# Side-chain preferences at a minibinder interface with a polyketide cyclase

## The starting design and its footprint

The starting design is an 83-residue helical minibinder that lies against a polyketide cyclase from Eubacteriales, covering one target helix and the neighbouring loops and strands. Every structure and outcome described here is computed, and none comes from a measurement.

Target sequence: MESMQKEIAKAFLQGVVTDKVREVYDLYTLPDFKHHNGFFSGDRESLLQGMIQSNEMFPNKKLTIKLAVAESPYVTVFSHVQITEGKEAAVVHIYRFKGEKIAEMWDISQEVSKDSPNKNGVF

Starting binder sequence: QNLTPKEEYEKLRREADEFVKYYIDKGLSVEEIVEKVVEKAEKEGSSMILPFFYHAVVKLIGRENVSQDALELIAGHVLYMAI

Structure prediction before any mutation:
Amino acid sequence: MESMQKEIAKAFLQGVVTDKVREVYDLYTLPDFKHHNGFFSGDRESLLQGMIQSNEMFPNKKLTIKLAVAESPYVTVFSHVQITEGKEAAVVHIYRFKGEKIAEMWDISQEVSKDSPNKNGVF
Amino acid sequence: QNLTPKEEYEKLRREADEFVKYYIDKGLSVEEIVEKVVEKAEKEGSSMILPFFYHAVVKLIGRENVSQDALELIAGHVLYMAI
């Protein structure tokens, strides 16, 4: 179960940054899926619209998964996202599953700053 | 009049398009229109204004006509959409 949920979370996340976003959204999320992204209203449709808009504005985004860990029903994915040539972020997604479907999501992000004093970087 | 969530987002998209088109027709640059979007979001206190209205900017001007500097400005304002 944990291994399957982890692979689904990774496939979902890789898919939502592409033109397959509606397909993976329909395939992997429950009808009552909810999320905690503070820029949208928390219902299933609001995040889908946000992802579609983001992909249209930034069609060349690249998401690279750095770490994924699972303790059922939760999967946490830590990723690098190159949004534009000059803008990149570290993003943590947390997914709560019901079986093989995503029921709930949290996301937290931090911009990768070139002026950071941290010698280890964000990753 | 109770709108479904989908109908509400379509209404917001139309409002965003009308707002941005108004400033395009007044001859504002992309950077100036972005400032107008930020001002609107600050006055109305709605997080959803930024993503819908920035999307309208890119869509109506055409992504190919938006400079790299303007795209990076927008990306910095809507970093949460890095998903």

On binder helix 1, Tyr9 and Arg13 form hydrogen bonds with a polar patch comprising target Ser41, Asp43 and Gln49. Helix 3 sets Met48 and Pro51 against target Phe40, and His55 against target Gln53, Glu56 and Met57. Helix 4 covers target Phe58 and the turn around Gly86, while the binder's hydrophobic tail reaches target Met51, Val81 and His93.

## Helix 3 and the tail

The first step mutates binder proline 51 to phenylalanine, and the result is a large predicted loss. The proline, in helix 3, rests against target Phe40. The variant cannot be placed reliably on the target, so there are no new contacts to explain the loss, and the starting design is retained.

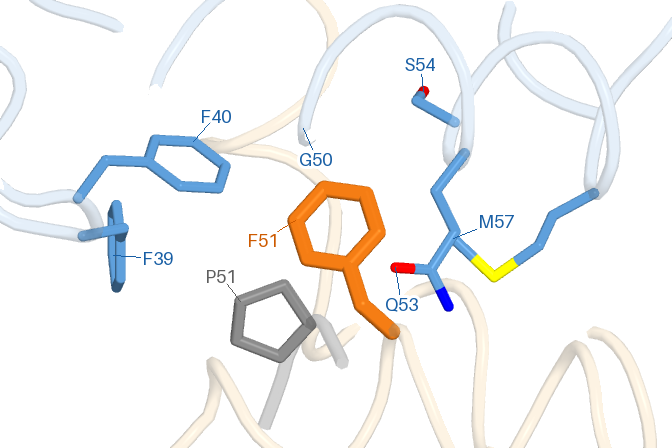
Binder proline 51 to phenylalanine, with the old side chain in gray, the new one in orange and target residues, including Phe40, Gln53 and Met57, in blue. Only one of the repeated predictions is pictured each time, with dashes for its possible hydrogen bonds; a bond that most other predictions lack is treated as absent in the text.

Mutating binder tyrosine 54 to leucine, also in helix 3, is predicted to be advantageous. Both side chains only graze target Met57, so direct contact does not explain the gain. The binder's terminal Ile83 acquires a backbone hydrogen bond to target His93, which may reflect an indirect adjustment of the fit. Leu54 is carried forward.

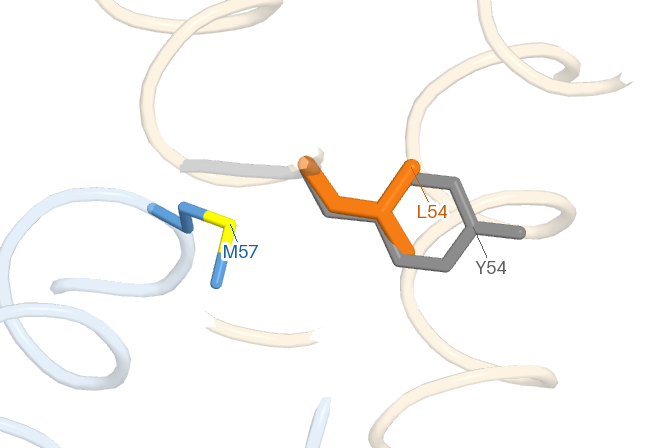
Binder tyrosine 54 to leucine, beside target Met57.

In the binder's tail, leucine 79 to isoleucine leaves predicted affinity about level with the best design so far. The isomer keeps contact with target Ile83, Ala89 and Glu111 and adds Lys87, while the tail's hydrogen bond to target His93 disappears. Either aliphatic shape appears to fit, and Leu79 stays.

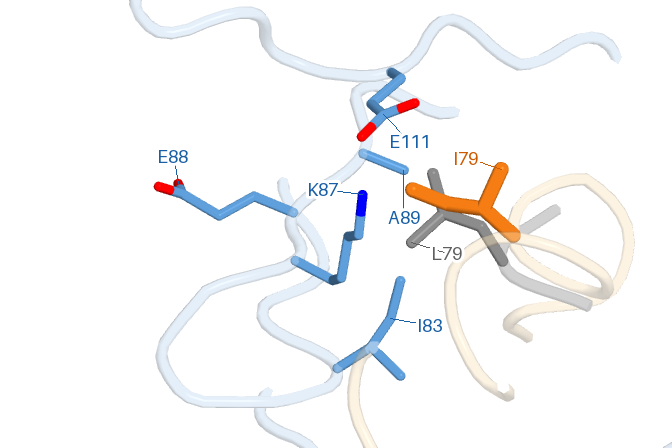
Binder leucine 79 to isoleucine, among target Ile83, Lys87, Ala89 and Glu111.

Binder valine 78 to leucine, in helix 4, is predicted to be tolerated, without benefit. Valine skims target Met57 and Phe58, whereas the longer leucine settles against Phe39 and Met57. The tail meanwhile loses contacts with target Gly50 and Met51 and its bond to His93, which may cancel the added packing. Val78 is kept.

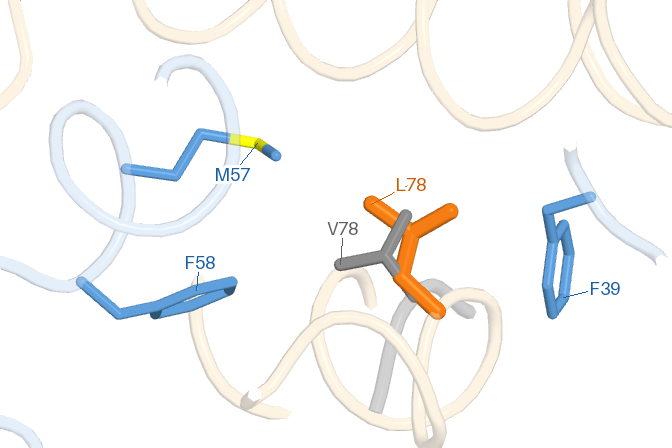
Binder valine 78 to leucine, near target Phe39, Met57 and Phe58.

The next step returns to binder proline 51 to phenylalanine, now alongside Leu54, and the modelled interaction gets stronger. Where proline meets only target Phe40, the aromatic ring also lies along Gly50, Gln53, Ser54 and Met57. Glycine has no side chain, so the target helix plausibly offers a hollow for a flat ring here.

The two attempts at this mutation differ only at binder position 54. Tyrosine there may obstruct an arrangement that leucine permits, although the contacts do not establish this. Phe51 joins the best design so far.

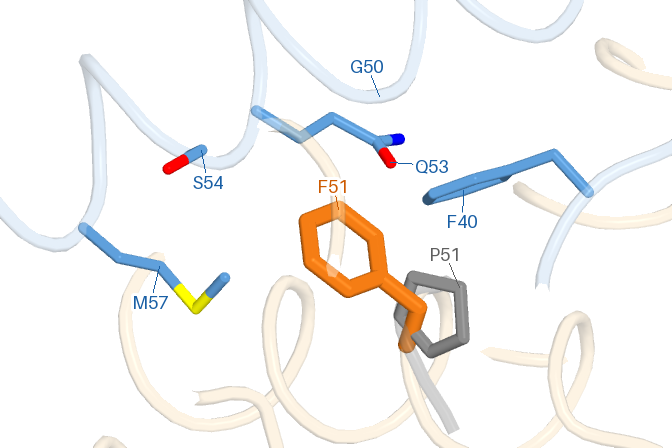
Binder proline 51 to phenylalanine, with target Phe40, Gly50, Gln53, Ser54 and Met57.

## Helix 1 and the target's polar surface

Changing binder arginine 13 to asparagine in helix 1 makes little difference to predicted affinity. The long, charged arginine forms a hydrogen bond with target Gln49, and the short amide bonds to Gln53 instead. One polar contact seems to substitute for another, and the mutation is not adopted at this step.

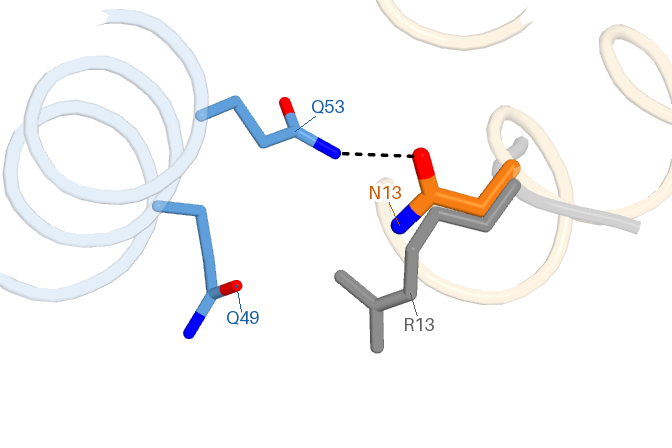
Binder arginine 13 to asparagine, near target Gln49 and Gln53.

Together, binder lysine 6 to histidine in helix 1 and histidine 55 to leucine in helix 3 are predicted to be severely damaging. His6 largely loses the lysine's contact with target Glu45. Leu55 still meets target Gln53 and Met57 but cannot supply the hydrogen bond to Glu56, and helix 1 also loses its bonds to target Asp43 and Gln49. Poorer polar pairing with this acidic surface is a plausible cause, but neither mutation can be blamed alone. Both are discarded.

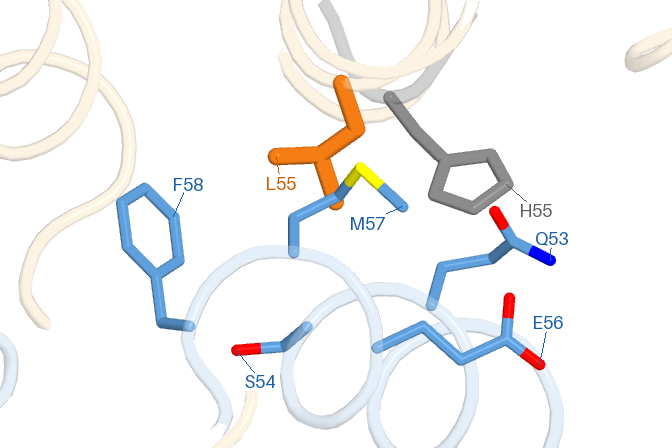
Binder histidine 55 to leucine, facing target Gln53, Glu56 and Met57.

Binder tyrosine 9 to isoleucine, paired with leucine 71 to lysine in helix 4, leaves the modelled interaction essentially unchanged. Ile9 remains against target Ser46 and Gln49 but gives up contact with Glu45 and the hydrogen bond to Asp43. Position 71 only brushes target Phe58 with either side chain. New packing elsewhere, including binder Phe52 against target Phe40, may compensate. Neither mutation is kept.

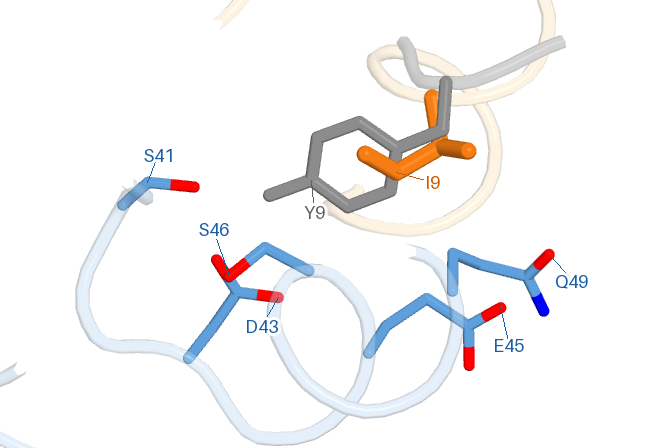
Binder tyrosine 9 to isoleucine, with target Asp43, Glu45, Ser46 and Gln49.

At the binder's amino terminus, glutamine 1 to serine is predicted to be neutral. Neither residue makes a persistent contact with the target, consistent with a position outside the interface, and Gln1 remains.

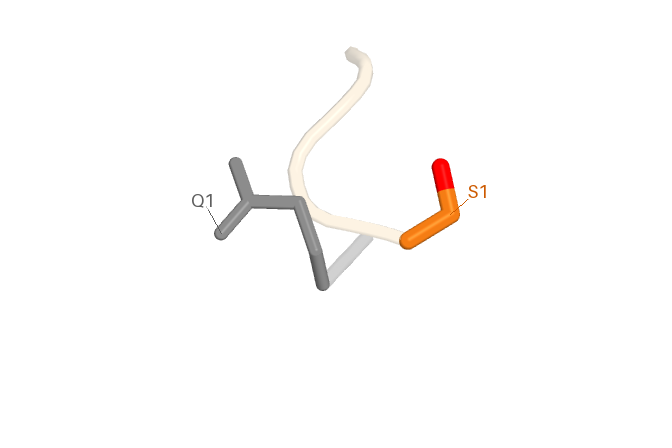
Binder glutamine 1 to serine, with no target residue near enough to be shown.

## The edges of the site, from helix 3 to the tail

Combining binder histidine 55 to tryptophan with leucine 71 to glutamine lowers predicted affinity. Tryptophan preserves the contacts with target Gln53 and Met57 and the hydrogen bond to Glu56, while Gln71, like leucine, stays at the margin of target Phe58 and Thr84. The contacts therefore do not explain the loss. Both steps that replace His55 fare poorly, which casts suspicion on that position, but neither isolates it. The pair is dropped.

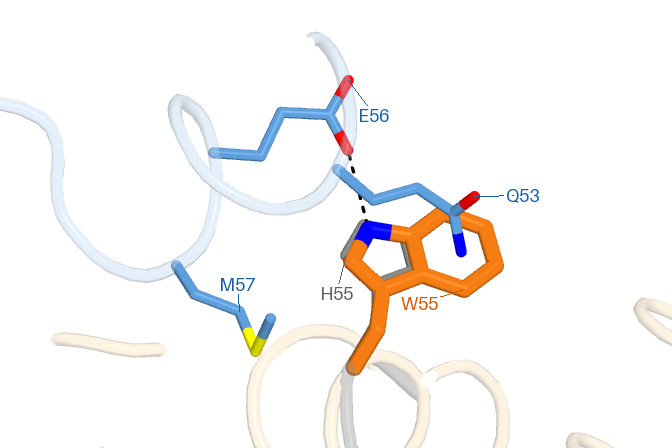
Binder histidine 55 to tryptophan, beside target Gln53, Glu56 and Met57.

In helix 4, binder glutamate 72 to arginine is predicted to be tolerated despite reversing the charge. Glutamate forms hydrogen bonds with target Thr84 and the backbone of Glu85 and Gly86. Arginine keeps the Glu85 bond and lies along Gly86 and Lys87, while binder Gln68 picks up bonds to target Thr84 and Glu85. With no net advantage, Glu72 stays.

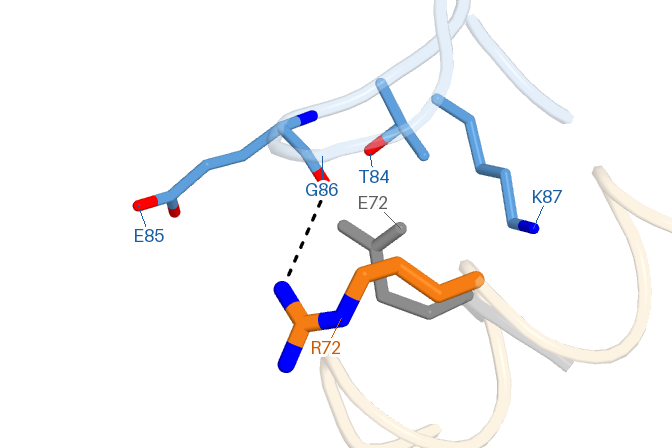
Binder glutamate 72 to arginine, alongside target Thr84, Glu85, Gly86 and Lys87.

When binder glutamate 72 to arginine is joined by leucine 79 to isoleucine, predicted affinity again holds steady. Arg72 and Gln68 share the target turn much as before. Ile79 retains target Ile83, Ala89 and Glu111 but loses the leucine's contacts with Lys87 and Glu88. The two individually tolerated mutations show no sign of reinforcing each other, and neither is carried forward.

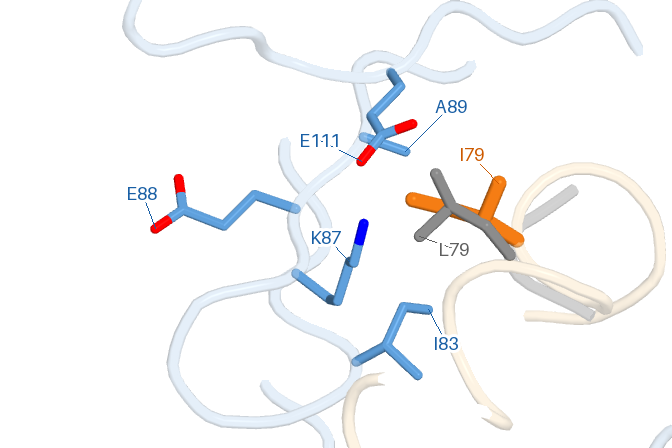
Binder leucine 79 to isoleucine, with target Ile83, Lys87, Glu88, Ala89 and Glu111.

Shortening binder glutamate 72 to alanine produces neither a clear predicted gain nor a loss. The methyl group forfeits the glutamate's hydrogen bonds and scarcely reaches the target turn, although binder Gln68 again bonds to target Thr84. The glutamate's bonds thus appear dispensable, perhaps because water or a neighbour can replace them. The best design so far is unchanged.

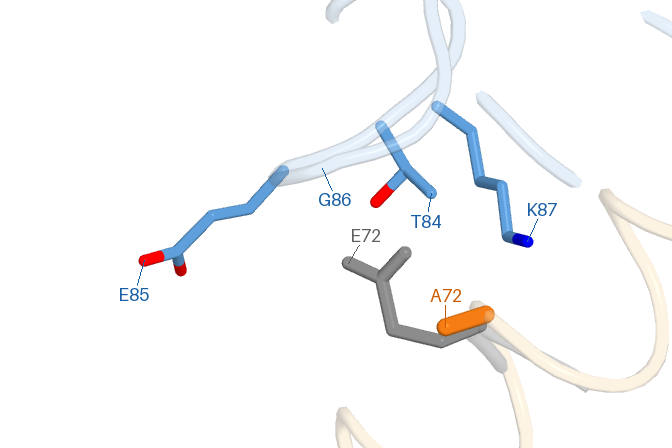
Binder glutamate 72 to alanine, near target Thr84, Glu85 and Lys87.

## Where helices 1 and 3 meet the target

With binder arginine 13 to asparagine and phenylalanine 52 to valine together, predicted affinity is higher. Asn13 again exchanges a hydrogen bond to target Gln49 for one to Gln53. In helix 3, Phe52 lies against that same Gln53, whereas the smaller valine hardly reaches it, and binder Tyr9 and His55 now bond to it as well.

Removing the ring may give these polar partners access to the glutamine's amide. Because Asn13 alone is neutral in the same background, Val52 appears necessary for the gain, but whether it suffices is untested. Both are carried forward.

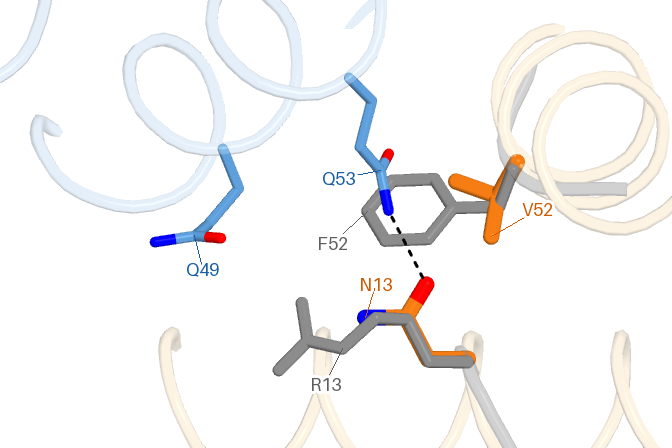
Binder arginine 13 to asparagine and phenylalanine 52 to valine, with target Gln49 and Gln53.

Binder methionine 48 to tyrosine, in helix 3, makes the modelled interaction much weaker. Both side chains rest against target Phe40, so the contacts alone give no explanation. Flexible methionine may adapt to a space that suits a rigid, hydroxyl-bearing ring poorly. Met48 is retained.

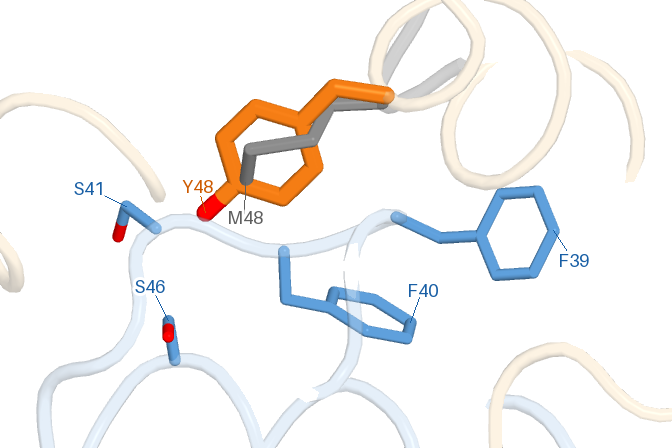
Binder methionine 48 to tyrosine, among target Phe39, Phe40, Ser41 and Ser46.

On helix 1, binder lysine 6 to arginine has little effect on predicted affinity. Arginine keeps the contact with target Glu45 and adds a salt bridge to it, but also brings its positive charge near target Arg22. Attraction and repulsion may offset each other, and Lys6 stays.

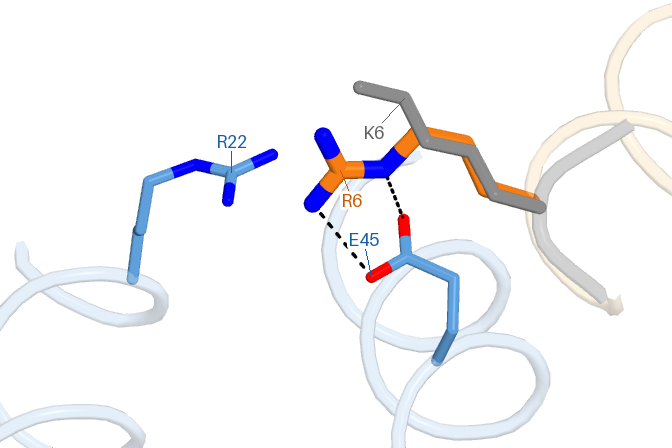
Binder lysine 6 to arginine, near target Arg22 and Glu45.

## The interface as a whole

The best design overall carries tyrosine 54 to leucine, proline 51 to phenylalanine, arginine 13 to asparagine and phenylalanine 52 to valine. It represents a large predicted gain over the start, and its interface is modelled with confidence.

Final binder sequence: QNLTPKEEYEKLNREADEFVKYYIDKGLSVEEIVEKVVEKAEKEGSSMILFVFLHAVVKLIGRENVSQDALELIAGHVLYMAI

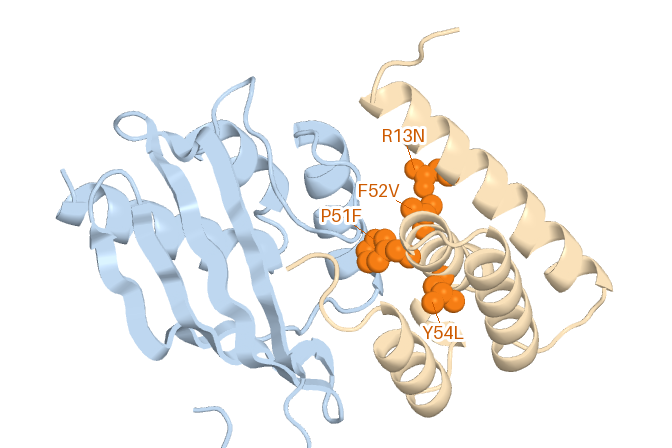
The final complex, with the target in pale blue, the binder in pale orange and the side chains that differ from the start as orange spheres.

The predictions favor a hydrophobic centre bordered by polar partners. At the centre, binder Met48 meets target Phe40, and Phe51, accompanied by Leu54, spans the surface from target Phe40 to Met57. Beside them, binder Tyr9, Asn13 and His55 form hydrogen bonds with target Gln53, with a small valine at binder position 52 and His55 also reaching target Glu56. Nonpolar residues in helix 4 cover target Phe58, and the hydrophobic tail extends to target Met51 and Val81, although its last four residues are not varied here.

Binder positions 1, 72, 78 and 79 accept the substitutions tried without predicted benefit, so an extra contact is not in itself an improvement. The predictions argue against tyrosine at binder position 48, against phenylalanine at 51 while tyrosine remains at 54 and, less certainly, against replacing His55 with either a nonpolar side chain or a bulkier ring.